The target was a bacterial transcriptional regulator, possibly a single domain of it.

Target sequence: MKKCSEQSLTDLGTRVRRARLAKGYSQDDFAERCGLHRTYIGSIERGERNFTVLNLIKIAKALDTSVGDLFGDKTSSDQE

Starting nanobody, numbered sequentially along the chain: QVQLVESGGGLVQAGGSLRLSCVVSGSTSSAIAYGWYRQAPGKQRELVAAIARGGAIDYVDSVKGRFTISKDNAKKTVYLQMNSLKPEDTADYFCNLLEYSGGYRDVWGQGTQVTVSS

Folding the sequences together gives this model.
């Protein structure tokens, strides 16, 4: 079940941003790899836009990961 | 296993400078990025700066040209040099480590308070 709280969107957005940075992609390059507009990528990274499931799948593919891994947090606040 | 300890916060007048340090202990073999976040009272925690393992650096617009993130691999320490500080920079500053090993994991420090007086 997805959580769509404001903090969850911000957390996911900053994860996407840091994962993109770790791959060495500019926003332009990353948008092209996702098949999405750069403006959309920027909005997602800033937590300013809710995402569709289809677009999240495209983002996860470009990061060589899964949607589950992007949402997952092994060190969530409810645990150690 | 991995722990982060921040230091260097304090009270400073507007226009002043501070340097935050984040000492990393434990294995960093899965680390893909380090970052500094901040959280002002009543606000959400926000990314300030990030540095990837490969050296790529990113800043949010509000701190570009004033803050510099760097990493000393020998000392296992991540720094945030903060210049031209403004009252709106007042916040708790947190060091962060993003790991990837079959999934993503964020590791957080305890935070260090920065207060900028006008």
């Amino acid at each position: 079940m997805k959580k769509c709280s404001e903090q969850s969107l911000t957390d996911l957005g900053t994860r996407v941003r840091r994962a993109r940075l770790a791959k060495g992609y500019s926003q332009d390059d990353f948008a092209e790899r996702c098949g999405l507009h750069r403006t959309y990528i920027g909005s997602i990274e800033r937590g300013e836009r809710n995402f569709t499931v289809l677009n999240l799948i495209k983002i996860a593919k470009a990061l060589d990961t899964s949607v589950g891994d992007l949402f997952g947090d092994k060190t969530s606040s409810d645990q150690e | 296993q991995v722990q982060l300890v921040e230091s260097g916060g304090g009270l400073v007048q507007a226009g002043g400078s501070l340097r935050l340090s984040c000492v990393v202990s434990g294995s960093t073999s899965s680390a893909i990025a380090y970052g500094w976040y901040r959280q002002a009272p009543g606000k959400q925690r926000e990314l300030v700066a990030a540095i990837a393992r490969g050296g790529a650096i990113d800043y949010v617009d509000s701190v570009k040209g004033r803050f510099t993130i760097s990493k000393d691999n020998a000392k296992k320490t991540v720094y945030l040099q903060m210049n031209s500080l403004k009252p709106e920079d007042t916040a708790d500053y947190f060091c962060n480590l993003l790991e990837y090993s079959g999934g993503y994991r964020d590791v957080w420090g305890q935070g260090t308070q920065v207060t900028v007086s006008s």

Every structure and outcome here reflects how a computer model saw the interface, and none was measured at the bench.

The first variant carried L98G in the binder's CDR3, where the leucine had rested against target R18. The mutation was predicted to severely compromise affinity, so the starting design remained the reference, the best design so far. No reliable binding pose emerged. Glycine has no side chain, so the swap probably removed a nonpolar support for the arginine and may also have loosened the loop.

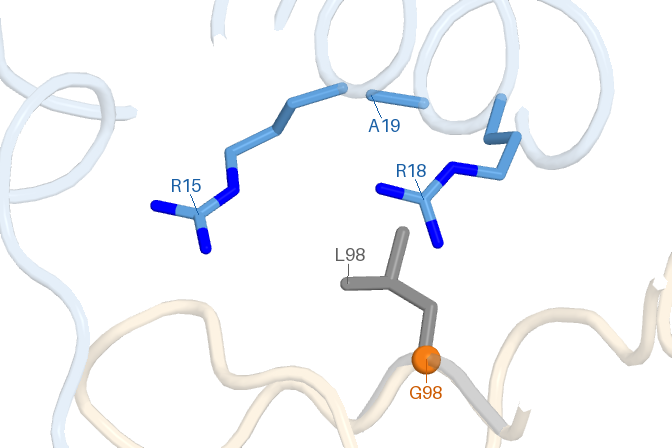
L98G overlaid on the reference pose near target R15, R18 and A19, with the old side chain in gray, the new residue in orange and the target's residues in blue. Only one of the repeated predictions is pictured each time, with dashes for its possible hydrogen bonds; only those that persist from model to model count as bonds in the text.

Next, N96S was paired with L98E. Binder N96 had hydrogen-bonded to target R18, the same arginine that L98 leaned on. Of the reference and this variant, the better predicted binder was the reference, by a wide margin. The variant could not be placed on the target with confidence. Serine may have been too short for the hydrogen bond, and glutamate, despite its complementary charge, may have been a poor substitute for a nonpolar surface.

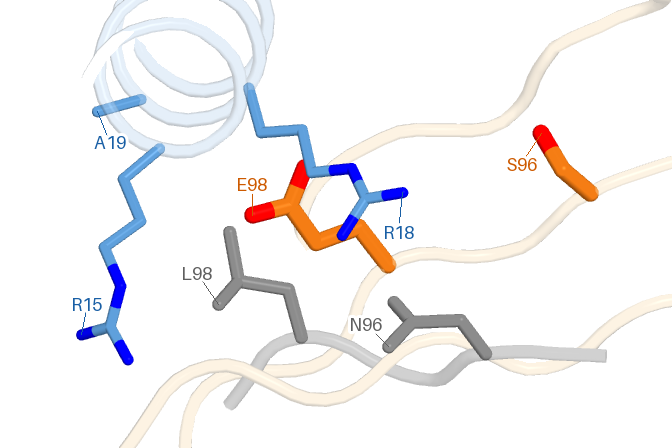
L98E and N96S beside target R15, R18 and A19.

Y100D and Y104G replaced two CDR3 tyrosines together. Y100 had hydrogen-bonded to target T65 and D69, while Y104 had lain against target R15, A19, D69 and L70. For this variant, modelled binding deteriorated sharply, and the swaps were dropped. The pose was uncertain, but glycine plausibly emptied the space that Y104 had filled, and aspartate could have been repelled by target D69.

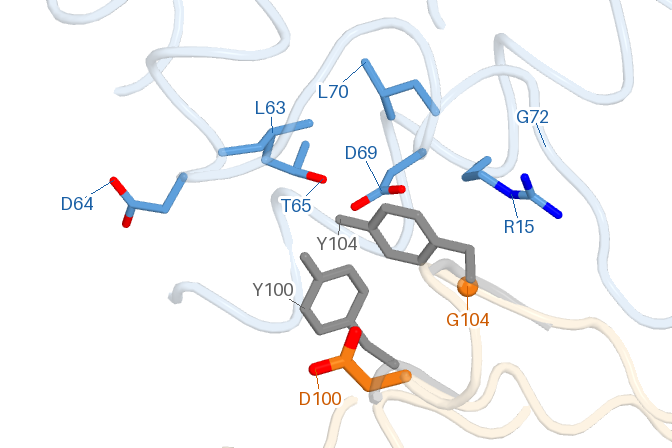
Y104G and Y100D overlaid on the reference pose, with target R15, T65, D69 and L70.

Another variant combined N96A with D106S. Binder N96 had supplied a hydrogen bond to target R18, and D106 had formed salt bridges with target R15 and R18. The pair was predicted to be affinity-reducing, and the reference stood. There was no dependable pose to inspect. Alanine's side chain cannot hydrogen-bond and serine carries no charge, so the arginines probably lost polar partners.

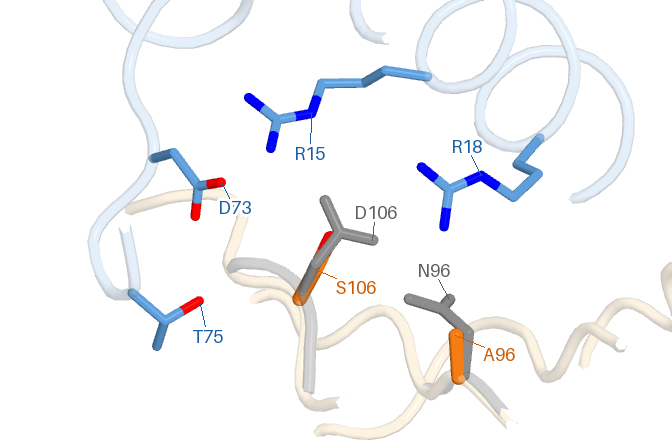
D106S and N96A overlaid on the reference pose, near target R15, R18 and D73.

L98Q and Y104W changed the leucine that touched target R18 and the tyrosine that touched target R15, A19, D69 and L70. Together they were expected to weaken the complex greatly, and neither was kept. The binding geometry was again unresolved. Glutamine may have been too polar for its site, or tryptophan too bulky, and the pairing left both possibilities open.

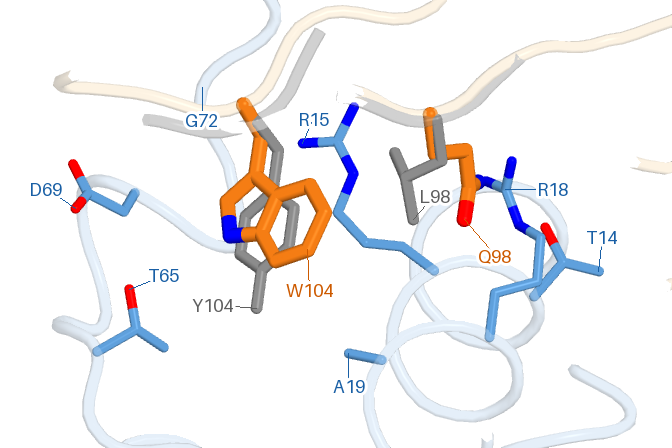
Y104W and L98Q overlaid on the reference pose, among target R15, R18, A19 and D69.

A56G, in CDR2, came with Y100E. The alanine had sat against target L21, and the tyrosine had hydrogen-bonded to target T65 and D69. These mutations were predicted to leave affinity about where it was, so the reference did not change.

G56 only grazed target L21, and E100 found no lasting partner. Binder L47 gained contact with target T14, while binder D58 and Y104 stopped packing against target L21 and D69, respectively. The Y100 hydrogen bonds therefore seemed dispensable in this setting, which suggested that the earlier Y100D and Y104G variant had suffered more from its glycine.

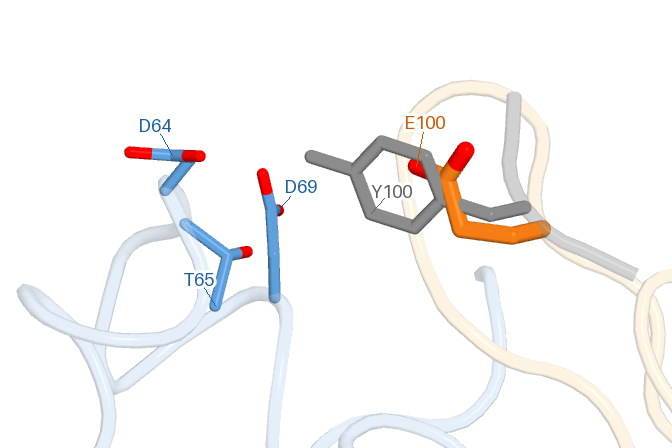
Y100E beside target D64, T65 and D69.

I32F, in CDR1, was tried with A56P. The old residues had touched neighboring spots on a target helix, I32 at A22 and A56 at L21. Between this variant and the reference, the prediction strongly favored the reference. With no trustworthy pose, the cause stayed unclear. The phenyl ring might have crowded the helix, or proline might have distorted the CDR2 backbone.

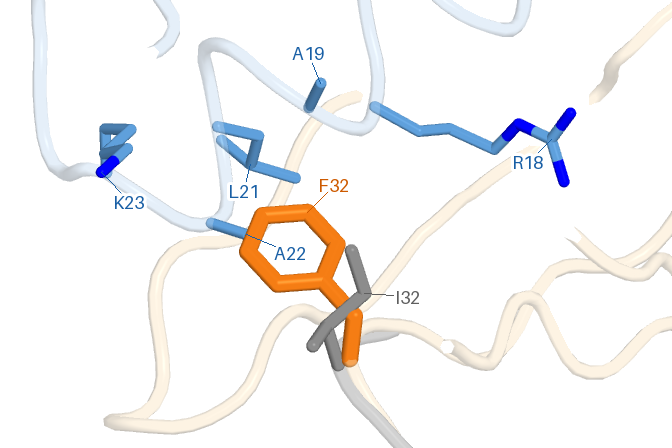
I32F overlaid on the reference pose, near target R18, L21 and A22.

Y104M was a single swap of the tyrosine lying against target R15, A19, D69 and L70. For this variant, computed binding improved, and it became the reference.

M104 kept the packing against target R15, A19 and L70, and its backbone hydrogen-bonded to the backbone of target D69. Binder L98 now reached target R15 as well, although binder I32 lost contact with target A22. A flexible, nonpolar methionine probably fitted this patch more easily than a rigid ring, letting the two backbones meet.

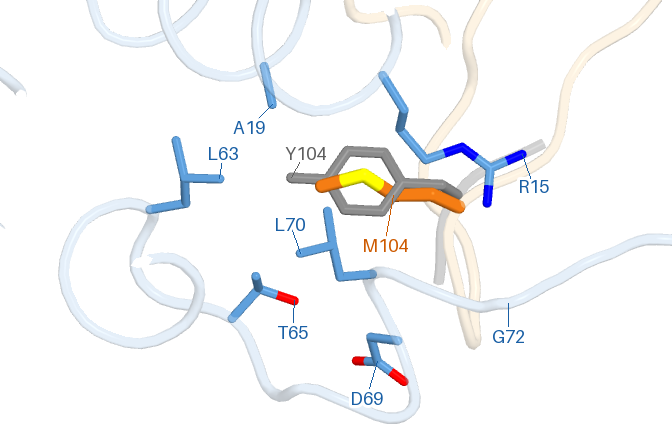
Y104M among target R15, A19, D69 and L70.

On that background came Y59G and Y100F. The backbone of binder Y59 had hydrogen-bonded to target R17, and Y100 had both packed against and hydrogen-bonded to target T65 and D69. The prediction marked the pair as affinity-reducing, so it was set aside.

Both new residues made only glancing contact with those partners, and target A22 was now touched by binder I32 in place of A52. Phenylalanine lacks tyrosine's hydroxyl, but the Y100 hydrogen bonds had been lost before at no net cost. Added backbone flexibility at G59 was thus at least as plausible a cause.

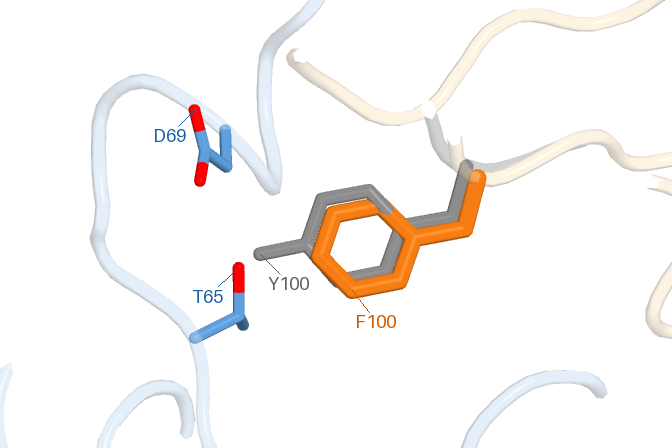
Y100F beside target T65 and D69.

A56N and G102R followed. Binder A56 had rested on target L21, whereas G102 in CDR3 had only brushed target D69. The mutations were predicted to boost affinity, and both joined M104 in the reference.

N56 kept the contact with target L21 and added a hydrogen bond to its backbone, while R102 stayed at the fringe of target D69. Backbone carbonyls near the end of a helix are often free to accept a bond from an amide side chain. That made N56 the likelier contributor, although it was never tested alone.

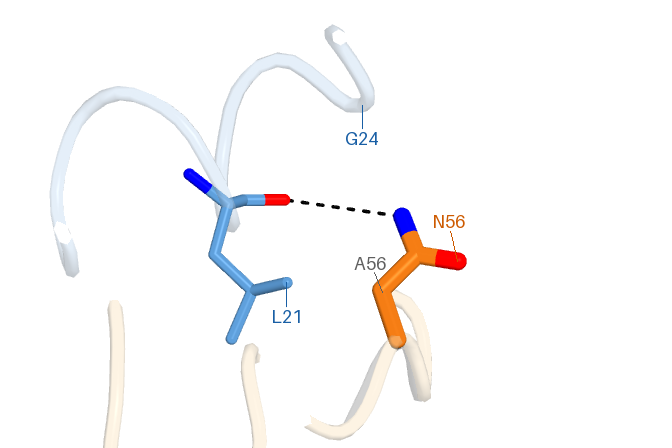
A56N beside target L21 and G24.

R102L was then combined with D106Q. Binder R102 had scarcely reached target D69, and D106 had salt-bridged target R15 and R18 while sitting near the similarly charged target D73. Of the two designs, the reference was by far the better predicted binder. The variant settled into no convincing pose. Neutral glutamine cannot form salt bridges, and their loss probably outweighed any relief of repulsion from D73.

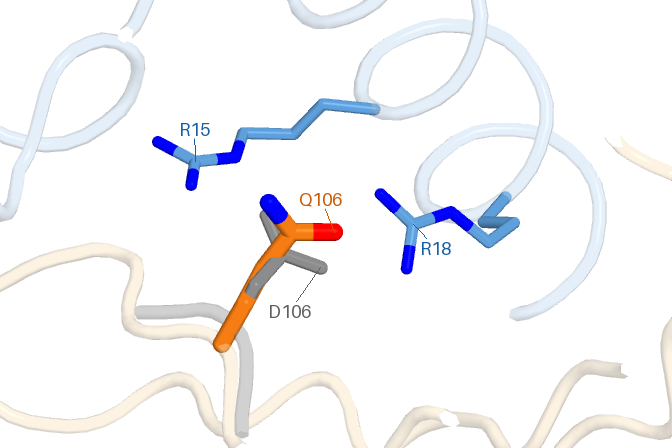
D106Q overlaid on the reference pose, with target R15 and R18.

N56L and Y59K both fell in CDR2. N56 had touched target L21 and hydrogen-bonded to its backbone, and the backbone of Y59 had bonded to target R17. For this variant, predicted binding deteriorated, and the reference was retained.

L56 lay against target L21 and G24, but its side chain could offer no hydrogen bond. K59 hardly met target R17, perhaps because both were positively charged. Either change could have accounted for the decline.

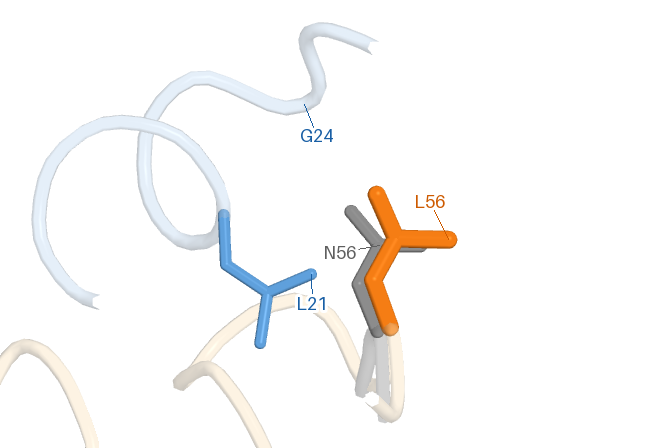
N56L beside target L21 and G24.

A33S, in CDR1, and R102W altered two residues with only marginal contacts, A33 to target R18 and R102 to target D69. This pair was computed to be affinity-enhancing, and both swaps were carried into the new reference.

S33 packed against target R18 and hydrogen-bonded to it through both backbone and side chain, while W102 made no persistent contact. Binder L47 also gained contact with R18, though binder Y37 lost a hydrogen bond to target T14 and binder A52 lost its packing on target L21. The small hydroxyl probably helped complete the polar surroundings of R18, but an indirect effect of the tryptophan could not be excluded.

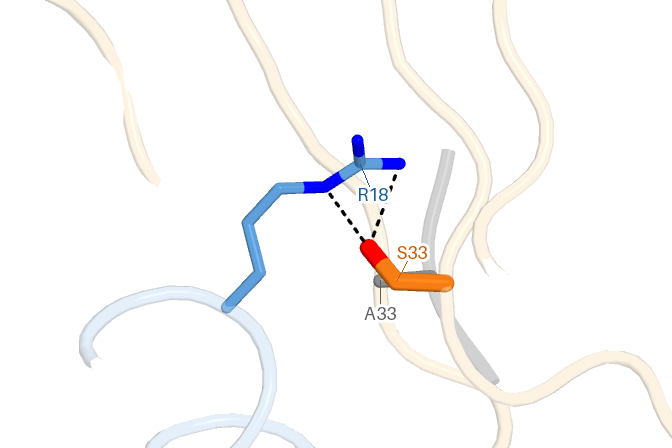
A33S beside target R18.

G35N and R105N introduced an asparagine into each of CDR1 and CDR3. Binder G35 had just skimmed target R18, and R105 had lain against target D73. The swaps were expected to weaken the complex substantially and were not adopted.

N35 pressed against target R18, binder S33 lost its packing and hydrogen bonds there, and N105 only grazed target R15 and D73. Binder Y37, A52 and Y59 regained contacts with target T14, L21 and R17, respectively, which evidently did not compensate. One reading was that a side chain at position 35 displaced S33 from the arginine, though losing R105 beside an acidic residue may also have mattered.

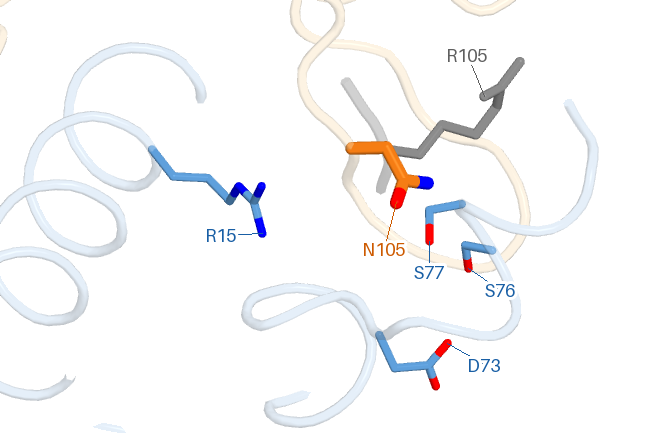
R105N near target R15, D73, S76 and S77.

N96G was paired with D106Y. Binder N96 had hydrogen-bonded to target R18. In this reference, D106 had salt-bridged target R15, R18 and K74, and its backbone had bonded to target D73 despite their like charges. The mutations were predicted to compromise affinity heavily, leaving the reference in place. No credible pose was found. As with earlier swaps at these positions, the likely problem was that the target's basic residues lost their partners, possibly compounded here by the bulk of tyrosine.

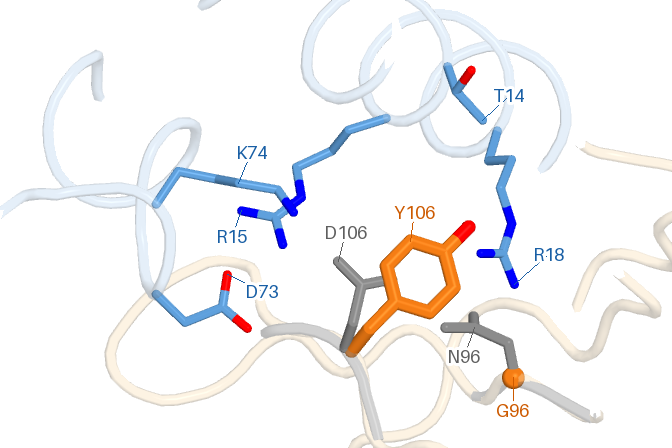
D106Y and N96G overlaid on the reference pose, with target R15, R18, D73 and K74.

A52F and M104F put phenylalanine into CDR2 and CDR3. Binder A52 had touched target A22. M104 had packed against target R15, A19 and L70, with backbone hydrogen bonds to target R15, D69 and D73. Of the two designs, the much better predicted binder was the reference.

F52 spread across target R18, L21 and A22, and F104 kept the packing and the D69 bond but lost the bonds to R15 and D73. Binder Q44 gained a hydrogen bond to target T10. However, binder N56 lost its bond to target L21, and binder S33 and Y100 no longer packed against target R18 and T65, respectively. One or both rings probably nudged the binder out of its close fit.

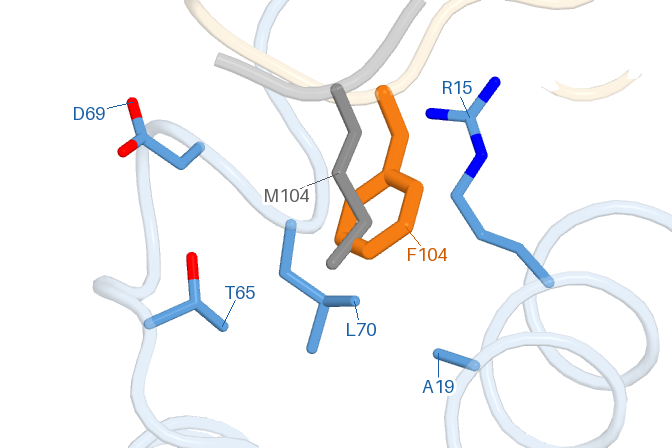
M104F among target R15, A19, D69 and L70.

The best design overall was therefore the one carrying A33S, A56N, G102W and Y104M relative to the start. It was predicted to bind far better than the starting nanobody, with a confidently modelled interface.

Final sequence: QVQLVESGGGLVQAGGSLRLSCVVSGSTSSAISYGWYRQAPGKQRELVAAIARGGNIDYVDSVKGRFTISKDNAKKTVYLQMNSLKPEDTADYFCNLLEYSWGMRDVWGQGTQVTVSS

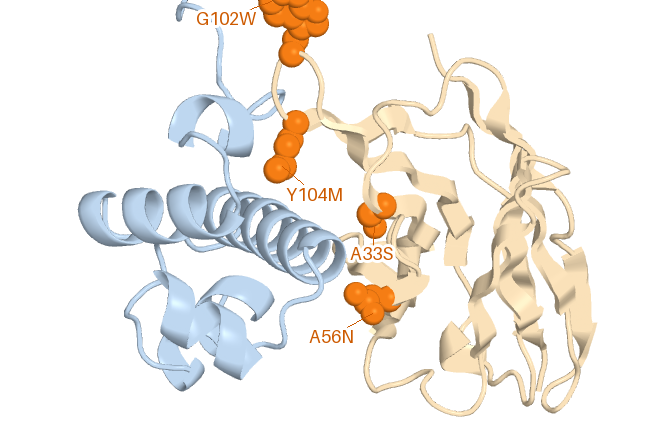
The whole final complex, with the target in pale blue, the binder in pale orange and the side chains that differ from the start as orange spheres.

For this target, the predictions favored a binder that surrounded the helical arginines R15 and R18. On the binder, that meant an acidic D106 for salt bridges, hydrogen-bonding side chains at S33, Y37 and N96, and nonpolar support from L98 and L47. They also favored flexible, nonpolar M104 against target R15, A19 and L70, and an amide at binder position 56 to reach the backbone of target L21. Salt bridges from binder D58 to target R17 and from binder R45 to target D11 rounded out the interface, though neither position was varied. Binder Y100 appeared more negotiable, and position 102 made little direct contact.

The predictions argued against stripping the side chain from L98, and every variant that made it polar, replaced N96 or neutralized D106 also fared worse. So did those that enlarged G35 or A52, replaced Y59 or R105, combined F32 with P56, or put glycine, tryptophan or phenylalanine at 104. Apart from L98G, those warnings all came from paired swaps, so the blame on any single position remained an inference.